The binder covers a patch of helices and neighbouring loops on a DinB family protein from Cytophagales, a surface where charged side chains sit beside nonpolar ones.

Target sequence: MKAHFLKLLNYNTWANRRFLSSLQENTVVNNKVFLLLSHLLTAEEVWLCRVKGLAAPVQRLWEIYPNATLPLMLEENSREWIGYLNNCSDSDLEREIVYQNTKGETFSTRLDDIIMHMINHGSHHRGQIASMLQQEKVQVPASDYIVYVRELNPALV

Starting binder: VDARWRGLPPPARKYLLTRELRRRAGDGASPAELRRWLREARRELGEDDDDDEVRAALERIIAVLDARS

Folding the sequences together gives this model.
């Protein structure tokens, strides 16, 4: 199970990198693209803090960050999540994480469900970003999971 | 501090300072080590250490660490 989630984290990093490269190589004027990309990266940090029992920066979930900052956020998220999961056992994936929302309500959620949520949340917002890029006639990067898998196992020749 | 931080606008540097404090706390840094690191990082960046946002984040991090001990 742990190896599968590590592969999913690496996919998530790969997909985020492709979207960031598109923003750096093209002129994108829709500020909501940067808002959504900032949001998905901040959400990854929020969940990382929650699984580590640290104060999560929930107040910054909708802050827009400059394009030059986004790659640094992405790379730090990737390093810390992969490092965290590498130090987990397979049984740790079933461990309940206790955290509070901004209303002070307490939740208990399995670590594996938190990781799946973070991956799905990223794919959800990348889908919104892809639609906006298409409307600006910016080429949408290929970011399907199967594209990532094919790059790991290129065609035999 | 990372040399890439010097070329960033102040909001981005505030984010990275706060991010690094959280990482160090998660890696076992004490409150004293966190305060020392921040003072040295701001000196290297030439920044005024009267930044309420980063200092408030530091105190929040320390409060969580104290509650866990």
């Amino acid at each position: 199970m742990k190896a599968h989630f590590l592969k999913l984290l690496n996919y998530n990093t790969w997909a985020n990198r492709r979207f960031l490269s598109s923003l750096q190589e093209n002129t994108v004027v829709n500020n909501k693209v940067f808002l959504l990309l900032s949001h998905l990266l901040t959400a990854e940090e929020v969940w990382l803090c929650r699984v580590k029992g640290l104060a999560a920066p929930v107040q910054r979930l909708w802050e827009i960050y400059p394009n030059a900052t986004l790659p640094l956020m992405l790379e730090e998220n990737s390093r810390e999540w992969i490092g965290y999961l590498n130090n987990c056992s397979d049984s740790d994936l079933e461990r309940e994480i206790v955290y509070q929302n901004t209303k002070g309500e307490t939740f208990s959620t399995r670590l594996d469900d938190i990781i799946m949520h973070m991956i799905n949340h990223g794919s959800h917002h990348r889908g919104q970003i892809a639609s906006m890029l298409q409307q600006e006639k910016v080429q949408v990067p290929a970011s399907d999971y199967i594209v990532y898998v094919r790059e790991l196992n290129p065609a035999l020749v | 501090v990372d040399a890439r931080w010097r070329g960033l606008p102040p909001p981005a540097r505030k984010y990275l300072l706060t991010r690094e404090l959280r990482r160090r706390a998660g890696d076992g840094a004490s409150p004293a080590e966190l305060r020392r690191w921040l003072r040295e990082a701001r000196r290297e960046l030439g920044e005024d250490d009267d930044d309420d946002e980063v200092r408030a984040a530091l105190e929040r991090i320390i409060a969580v660490l104290d509650a866990r001990s």

All the structures and outcomes here are predictions, not experimental measurements.

At the start, most contacts come from the binder's helix 2. Its Ala12, Tyr15 and Leu16 lie against the target's Tyr65, Thr69, Leu72 and Met73, while its Arg19, Arg22 and Arg23 face the acidic Glu45, Glu76 and Glu80. From helix 4, the binder's Val64 rests on target Ala55. Both chains have an Arg60, so I specify which one I mean.

## Mutant 1: R22K and G26L

With R22K and G26L together in helix 2, predicted affinity decreases. In the starting design, binder Arg22 forms a salt bridge with target Glu45, hydrogen-bonds to the backbone of Ala55 and lies against Pro57. Binder Gly26 only grazes target Leu54. The mutant has no reliable pose from which to read new contacts. Lysine keeps the charge but lacks arginine's broad hydrogen-bonding head, and leucine adds bulk, so either could be responsible.

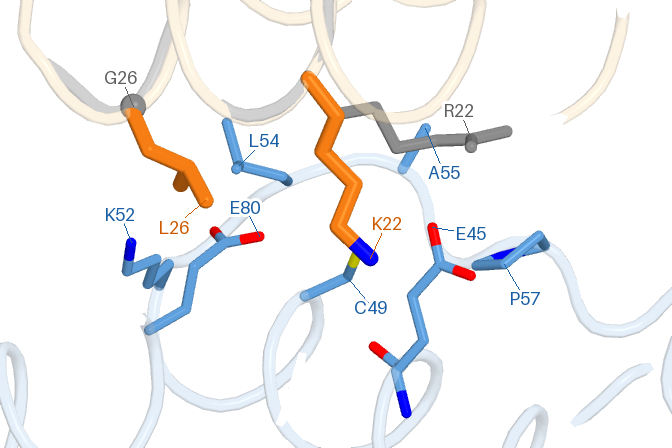
R22K and G26L laid onto the earlier pose near target Glu45, Leu54, Ala55 and Pro57, with old side chains gray, new ones orange and target residues blue. Only one of the repeated predictions is pictured each time, with dashes for its possible hydrogen bonds; only those that persist from model to model count as bonds in the text.

## Mutant 2: Y15H and R60Q

Computed binding goes down when Y15H is paired with R60Q. Binder Tyr15 hydrogen-bonds to target Glu45 and nestles against Tyr65 and Met73, whereas the binder's Arg60, in helix 4, hardly reaches Ala55. The mutant cannot be placed with confidence. I suspect the shorter, more polar histidine, since Tyr15 has more to lose, but the pair does not isolate it.

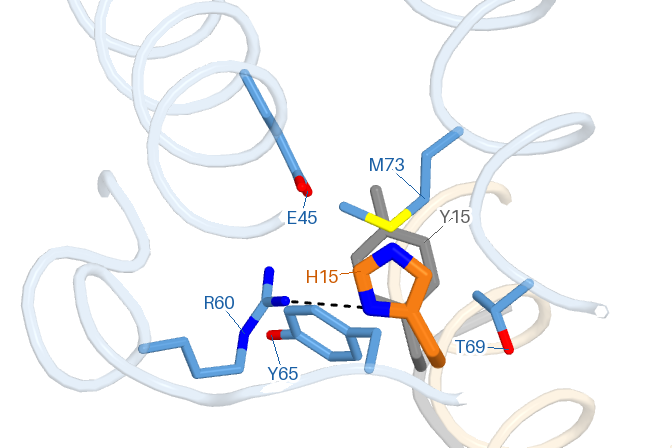
Y15H with target Glu45, Tyr65, Thr69 and Met73.

## Mutant 3: R19H

R19H alone decreases predicted affinity. Binder Arg19 makes salt bridges to target Glu45 and Glu80, and hydrogen-bonds to Asn77 and the backbone of Glu76. With histidine, the pose becomes uncertain. A short, mostly neutral ring probably cannot span these partners or offset their negative charge.

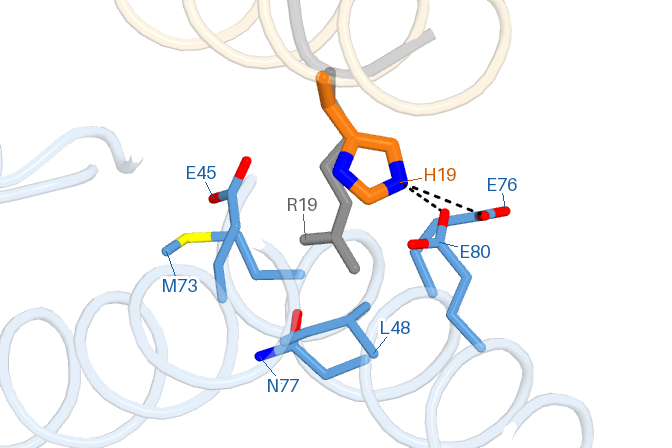
R19H among target Glu45, Glu76, Asn77 and Glu80.

## Mutant 4: E53W

E53W, in helix 4, increases predicted affinity by a large margin. Binder Glu53 has no lasting contact with the target, while tryptophan lies against the target's Arg60. A broad aromatic ring suits arginine's flat, charged head and hydrocarbon stem, which may explain the gain. Elsewhere, binder Pro11 now meets target Pro66 and the binder's Arg60 meets Gln59. This becomes the best design so far.

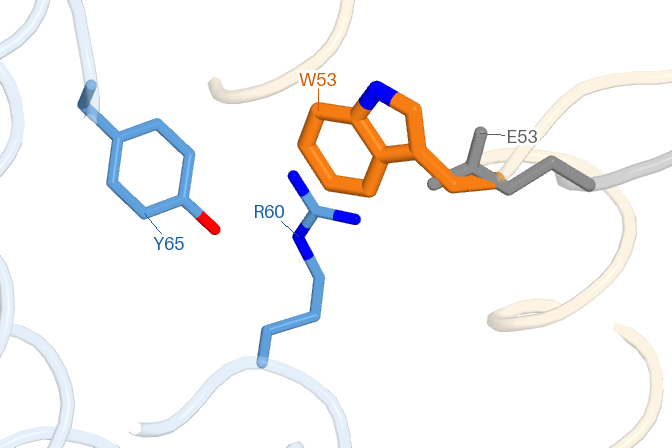
E53W beside the target's Arg60 and Tyr65.

## Mutant 5: L16R and R60Q

Adding L16R and R60Q leaves computed binding about the same. Like the leucine it replaces, binder Arg16 rests on target Leu72, and it adds a salt bridge to Glu76. Binder Gln60 hydrogen-bonds to target Gln59, which the arginine simply leaned on. The new polar contacts may only repay the cost of shedding water, or the mutations may offset each other. Neither is kept.

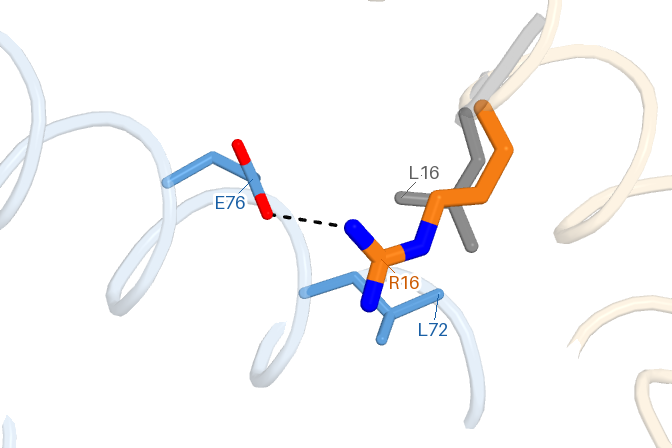
L16R next to target Leu72 and Glu76.

## Mutant 6: A12D and R19K

Predicted affinity decreases sharply with A12D and R19K, and no dependable pose emerges. Binder Ala12 lightly brushes target Ala68, Thr69 and Leu72, an unpromising setting for a negative charge. Lysine at binder position 19 stays positive, but may not reproduce arginine's reach across Glu45, Asn77 and Glu80. The loss cannot be assigned to just one of them.

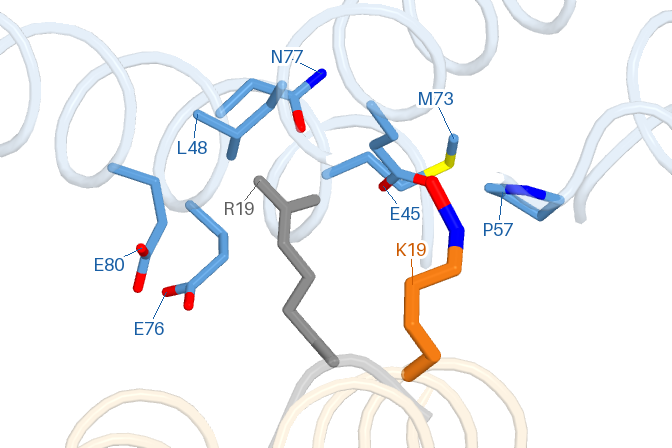
R19K with target Glu45, Glu76, Asn77 and Glu80.

## Mutant 7: P9Y and R60T

The combination of P9Y and R60T sends computed binding far down. In a binder loop, Pro9 sits on target Ala68, and tyrosine contacts Pro66 instead. In helix 4, the binder's Arg60 lies against target Gln59, and threonine contacts Ala55 instead. Losing proline's rigidity could matter, as could placing a short, beta-branched residue in a helix, but these effects are not separated.

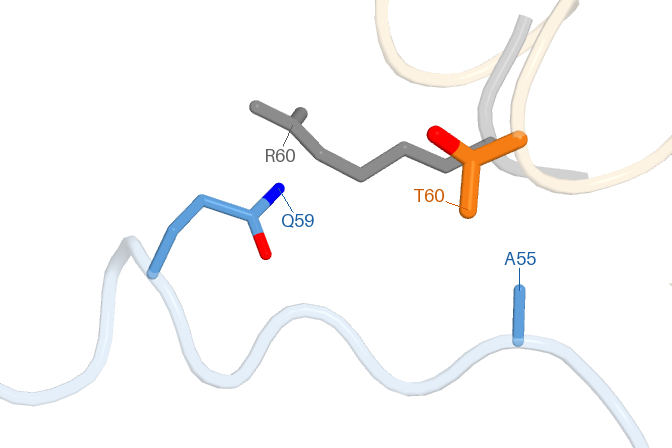
R60T near target Ala55 and Gln59.

## Mutant 8: I61V

I61V, in helix 4, brings a large decrease in predicted affinity. Isoleucine and valine both make only glancing contact with target Ala55, so the contacts do not explain this. The missing carbon might matter to the binder's own packing, though that is a guess.

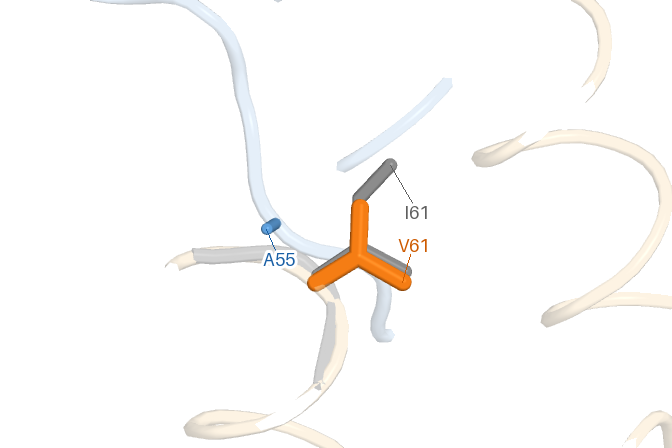
I61V near target Ala55.

## Mutant 9: R60W

Computed binding goes down steeply with R60W. The binder's Arg60 lies along target Gln59, but tryptophan settles on Ala55, and binder Pro11 loses its contact with target Pro66. Threonine also switched to Ala55 in a much poorer mutant, while glutamine stayed with Gln59 in one that held level. A flexible polar side chain that reaches Gln59 may suit this position.

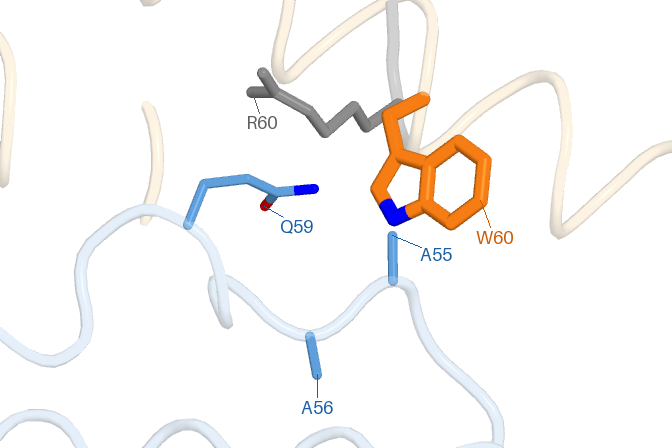
R60W with target Ala55, Ala56 and Gln59.

## Mutant 10: A12Y

With A12Y, predicted affinity decreases greatly. Binder alanine just skims target Ala68, Thr69 and Leu72, and the tyrosine mutant has no trustworthy pose. Light contact need not mean spare room. Taken with the mutant containing A12D, this suggests that helix 2 passes too close to the target here for a larger side chain.

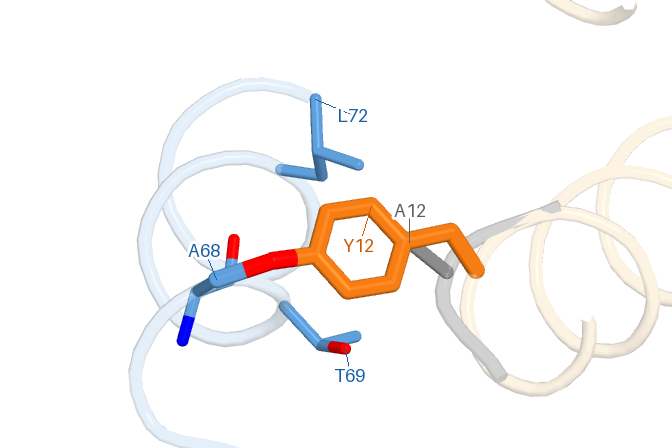
A12Y facing target Ala68, Thr69 and Leu72.

## Mutant 11: L16Q

L16Q makes computed binding go down a long way. Binder Leu16 gives target Leu72 a nonpolar partner, and with glutamine the binder's placement is uncertain. An amide is probably a poor cover for that leucine. Arginine, tolerated in mutant 5, is polar too, but it has a longer hydrocarbon stem and can pair with Glu76.

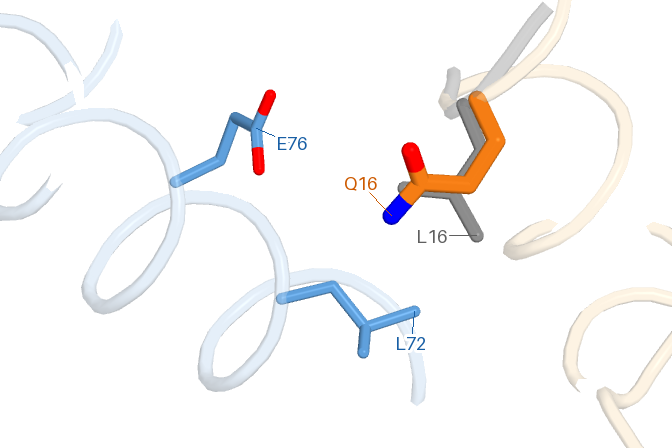
L16Q beside target Leu72 and Glu76.

## Mutant 12: R19D

Predicted affinity decreases heavily for R19D, which yields no convincing pose. The mutation removes the arginine that links target Glu45 and Glu80 and puts a short, negative side chain in its place. Lost hydrogen bonds and repulsion from the acidic patch probably both contribute.

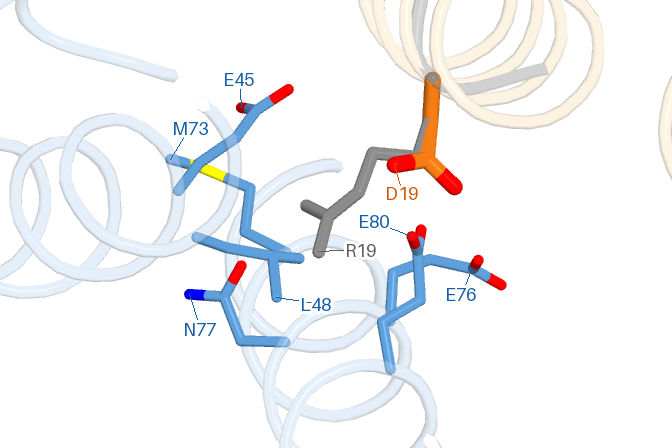
R19D laid onto the earlier pose, among target Glu45, Glu76, Asn77 and Glu80.

## Mutant 13: L16I and V64F

When L16I and V64F are made together, computed binding goes up. Binder Ile16 keeps the contact with target Leu72 and also touches Glu76. In helix 4, Val64 covers target Leu54 and Ala55, and phenylalanine extends that coverage to Gly53. Binder Tyr15 also gains contact with Leu72. Fuller nonpolar packing is a plausible reason, though neither mutation can be credited alone. Both join E53W in the best design so far.

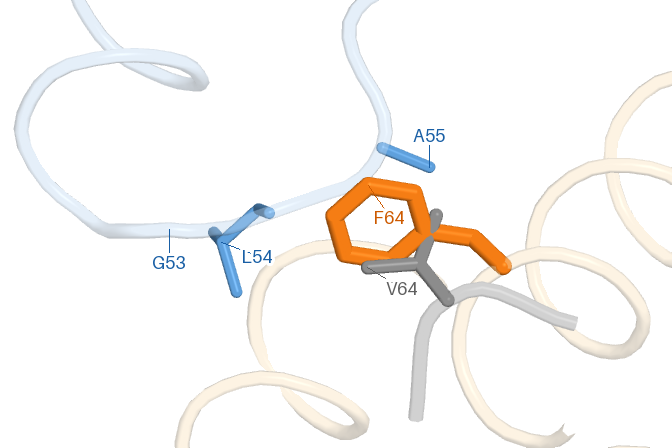
V64F against target Gly53, Leu54 and Ala55.

## Mutant 14: W53E

W53E, which restores the starting residue, decreases predicted affinity. Glutamate replaces the ring's contact with the target's Arg60 with a salt bridge, but it also sits near the like charge of target Glu63. Binder Arg22 loses its hydrogen bond to the Ala55 backbone as well. At this spot, a salt bridge with an acidic neighbour seems to be worth less than aromatic packing, and Trp53 stays.

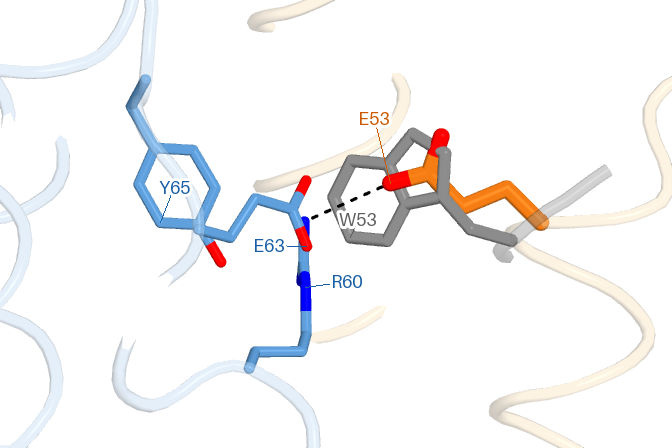
W53E with the target's Arg60, Glu63 and Tyr65.

## Mutant 15: R19Y

Computed binding goes down drastically with R19Y. Arginine's network with target Glu45, Glu76, Asn77 and Glu80 gives way to a complex with no well-defined pose. Tyrosine is long and can donate a hydrogen bond, but it is rigid and uncharged. Along with the histidine, lysine and aspartate mutants, it points to a need for arginine's combination of reach, charge and hydrogen-bond donors.

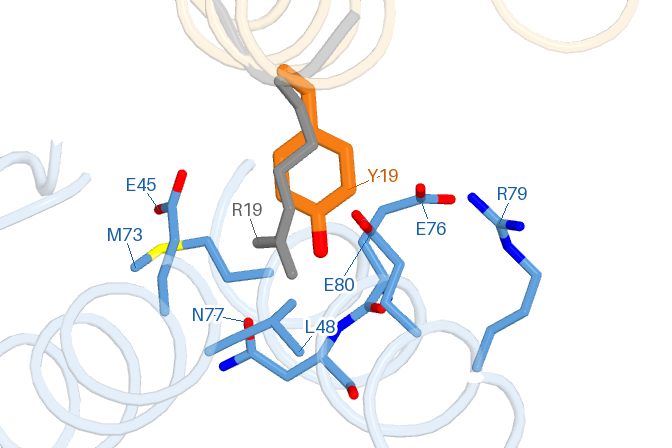
R19Y laid onto the earlier pose, near target Glu45, Glu76, Asn77 and Glu80.

## Mutant 16: A56E

A56E increases predicted affinity. Binder Ala56, about a helical turn from Trp53, has no persistent target contact, while glutamate reaches the target's Arg60 and forms a salt bridge. Unlike glutamate at position 53, it supplies the opposite charge while leaving the aromatic ring in place, which is likely why it helps. The mutation is carried into the best design so far.

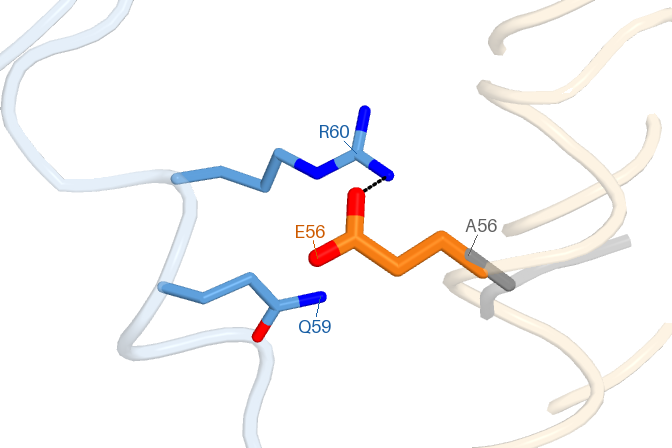
A56E near the target's Gln59 and Arg60.

## Mutant 17: R22H

Predicted affinity decreases substantially with R22H. Histidine keeps the hydrogen bond to the backbone of target Ala55 and touches Cys49, but it loses arginine's salt bridge to Glu45 and its contact with Pro57. The backbone bond alone appears insufficient, and the shorter ring seems unable to serve both the loop and the acidic helix.

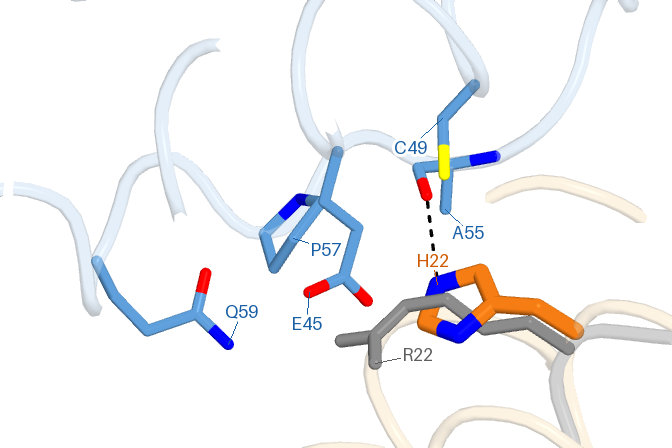
R22H with target Glu45, Cys49, Ala55 and Pro57.

## Mutant 18: R22Q and G26L

R22Q with G26L takes computed binding down markedly. Binder Gln22 still hydrogen-bonds to the Ala55 backbone, and both it and Leu26 lie against target Leu54, which glycine scarcely reached. However, the contacts with Glu45 and Pro57 are gone, as is the bond from binder Arg19 to the Glu76 backbone. Losing Arg22 could account for this, as with R22H. G26L is never tested alone, so its effect is unresolved.

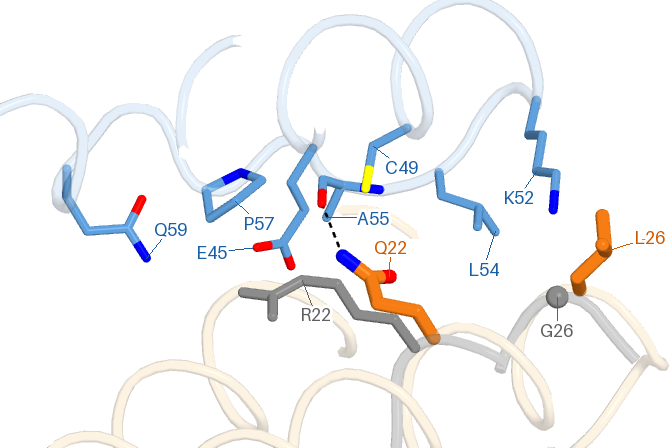
R22Q and G26L near target Glu45, Leu54, Ala55 and Pro57.

## Mutant 19: W53Y

Predicted affinity is essentially unchanged by W53Y. In the best design so far, binder Trp53 lies against the target's Arg60, Glu63 and Tyr65, with a hydrogen bond to Glu63 and a backbone hydrogen bond to that arginine. Tyrosine keeps the backbone bond and the packing on Arg60 and Tyr65, and hydrogen-bonds to Tyr65 in place of Glu63. Either ring seems to do the job, and tryptophan is retained.

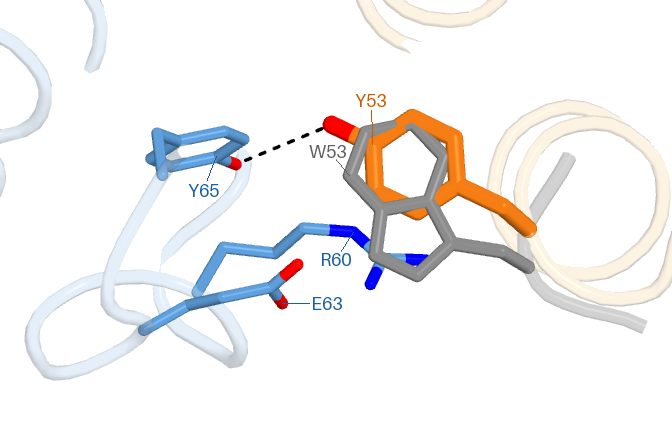
W53Y with the target's Arg60, Glu63 and Tyr65.

## What the predictions favor

The best design overall is mutant 16, which carries L16I, E53W, A56E and V64F. Its modelled interface is confident, and its predicted affinity is far above that of the start.

Final binder: VDARWRGLPPPARKYILTRELRRRAGDGASPAELRRWLREARRELGEDDDDDWVREALERIIAFLDARS

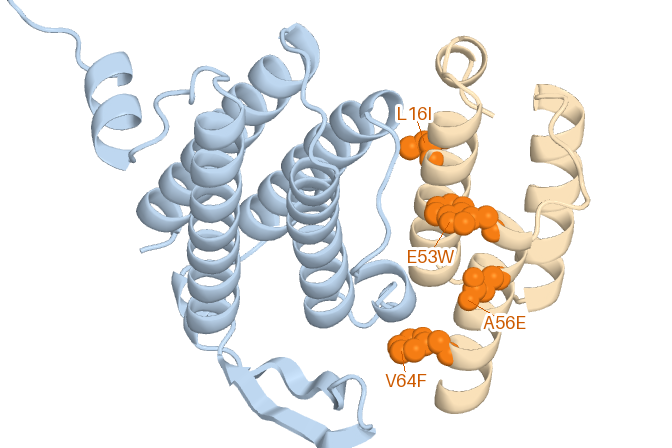
The whole final complex, with the target pale blue, the binder pale orange and the side chains that differ from the start as orange spheres.

On binder helix 2, the predictions favor arginine at positions 19 and 22, facing the target's acidic patch, where binder Arg23 also pairs with Glu76 and Glu80. Position 12 appears to need a small side chain. Position 16 suits leucine or isoleucine against target Leu72, with arginine tolerated in one pairing. Tyr15 is worth keeping for its bond to Glu45 and its packing, although it is never changed alone.

On helix 4, they favor tryptophan or tyrosine at 53 and glutamate at 56, so that the target's Arg60 has both a ring and an opposite charge beside it. Binder position 60 seems to suit a flexible polar residue reaching target Gln59, and 61 does better as isoleucine than as valine. Phenylalanine at 64 covers the target loop from Gly53 to Ala55, though its benefit is seen only together with L16I.

The changes to avoid, on these predictions, are replacing Arg19 or Arg22, adding bulk or charge at 12, putting glutamine at 16, trading the ring at 53 for an acid, and putting tryptophan at 60.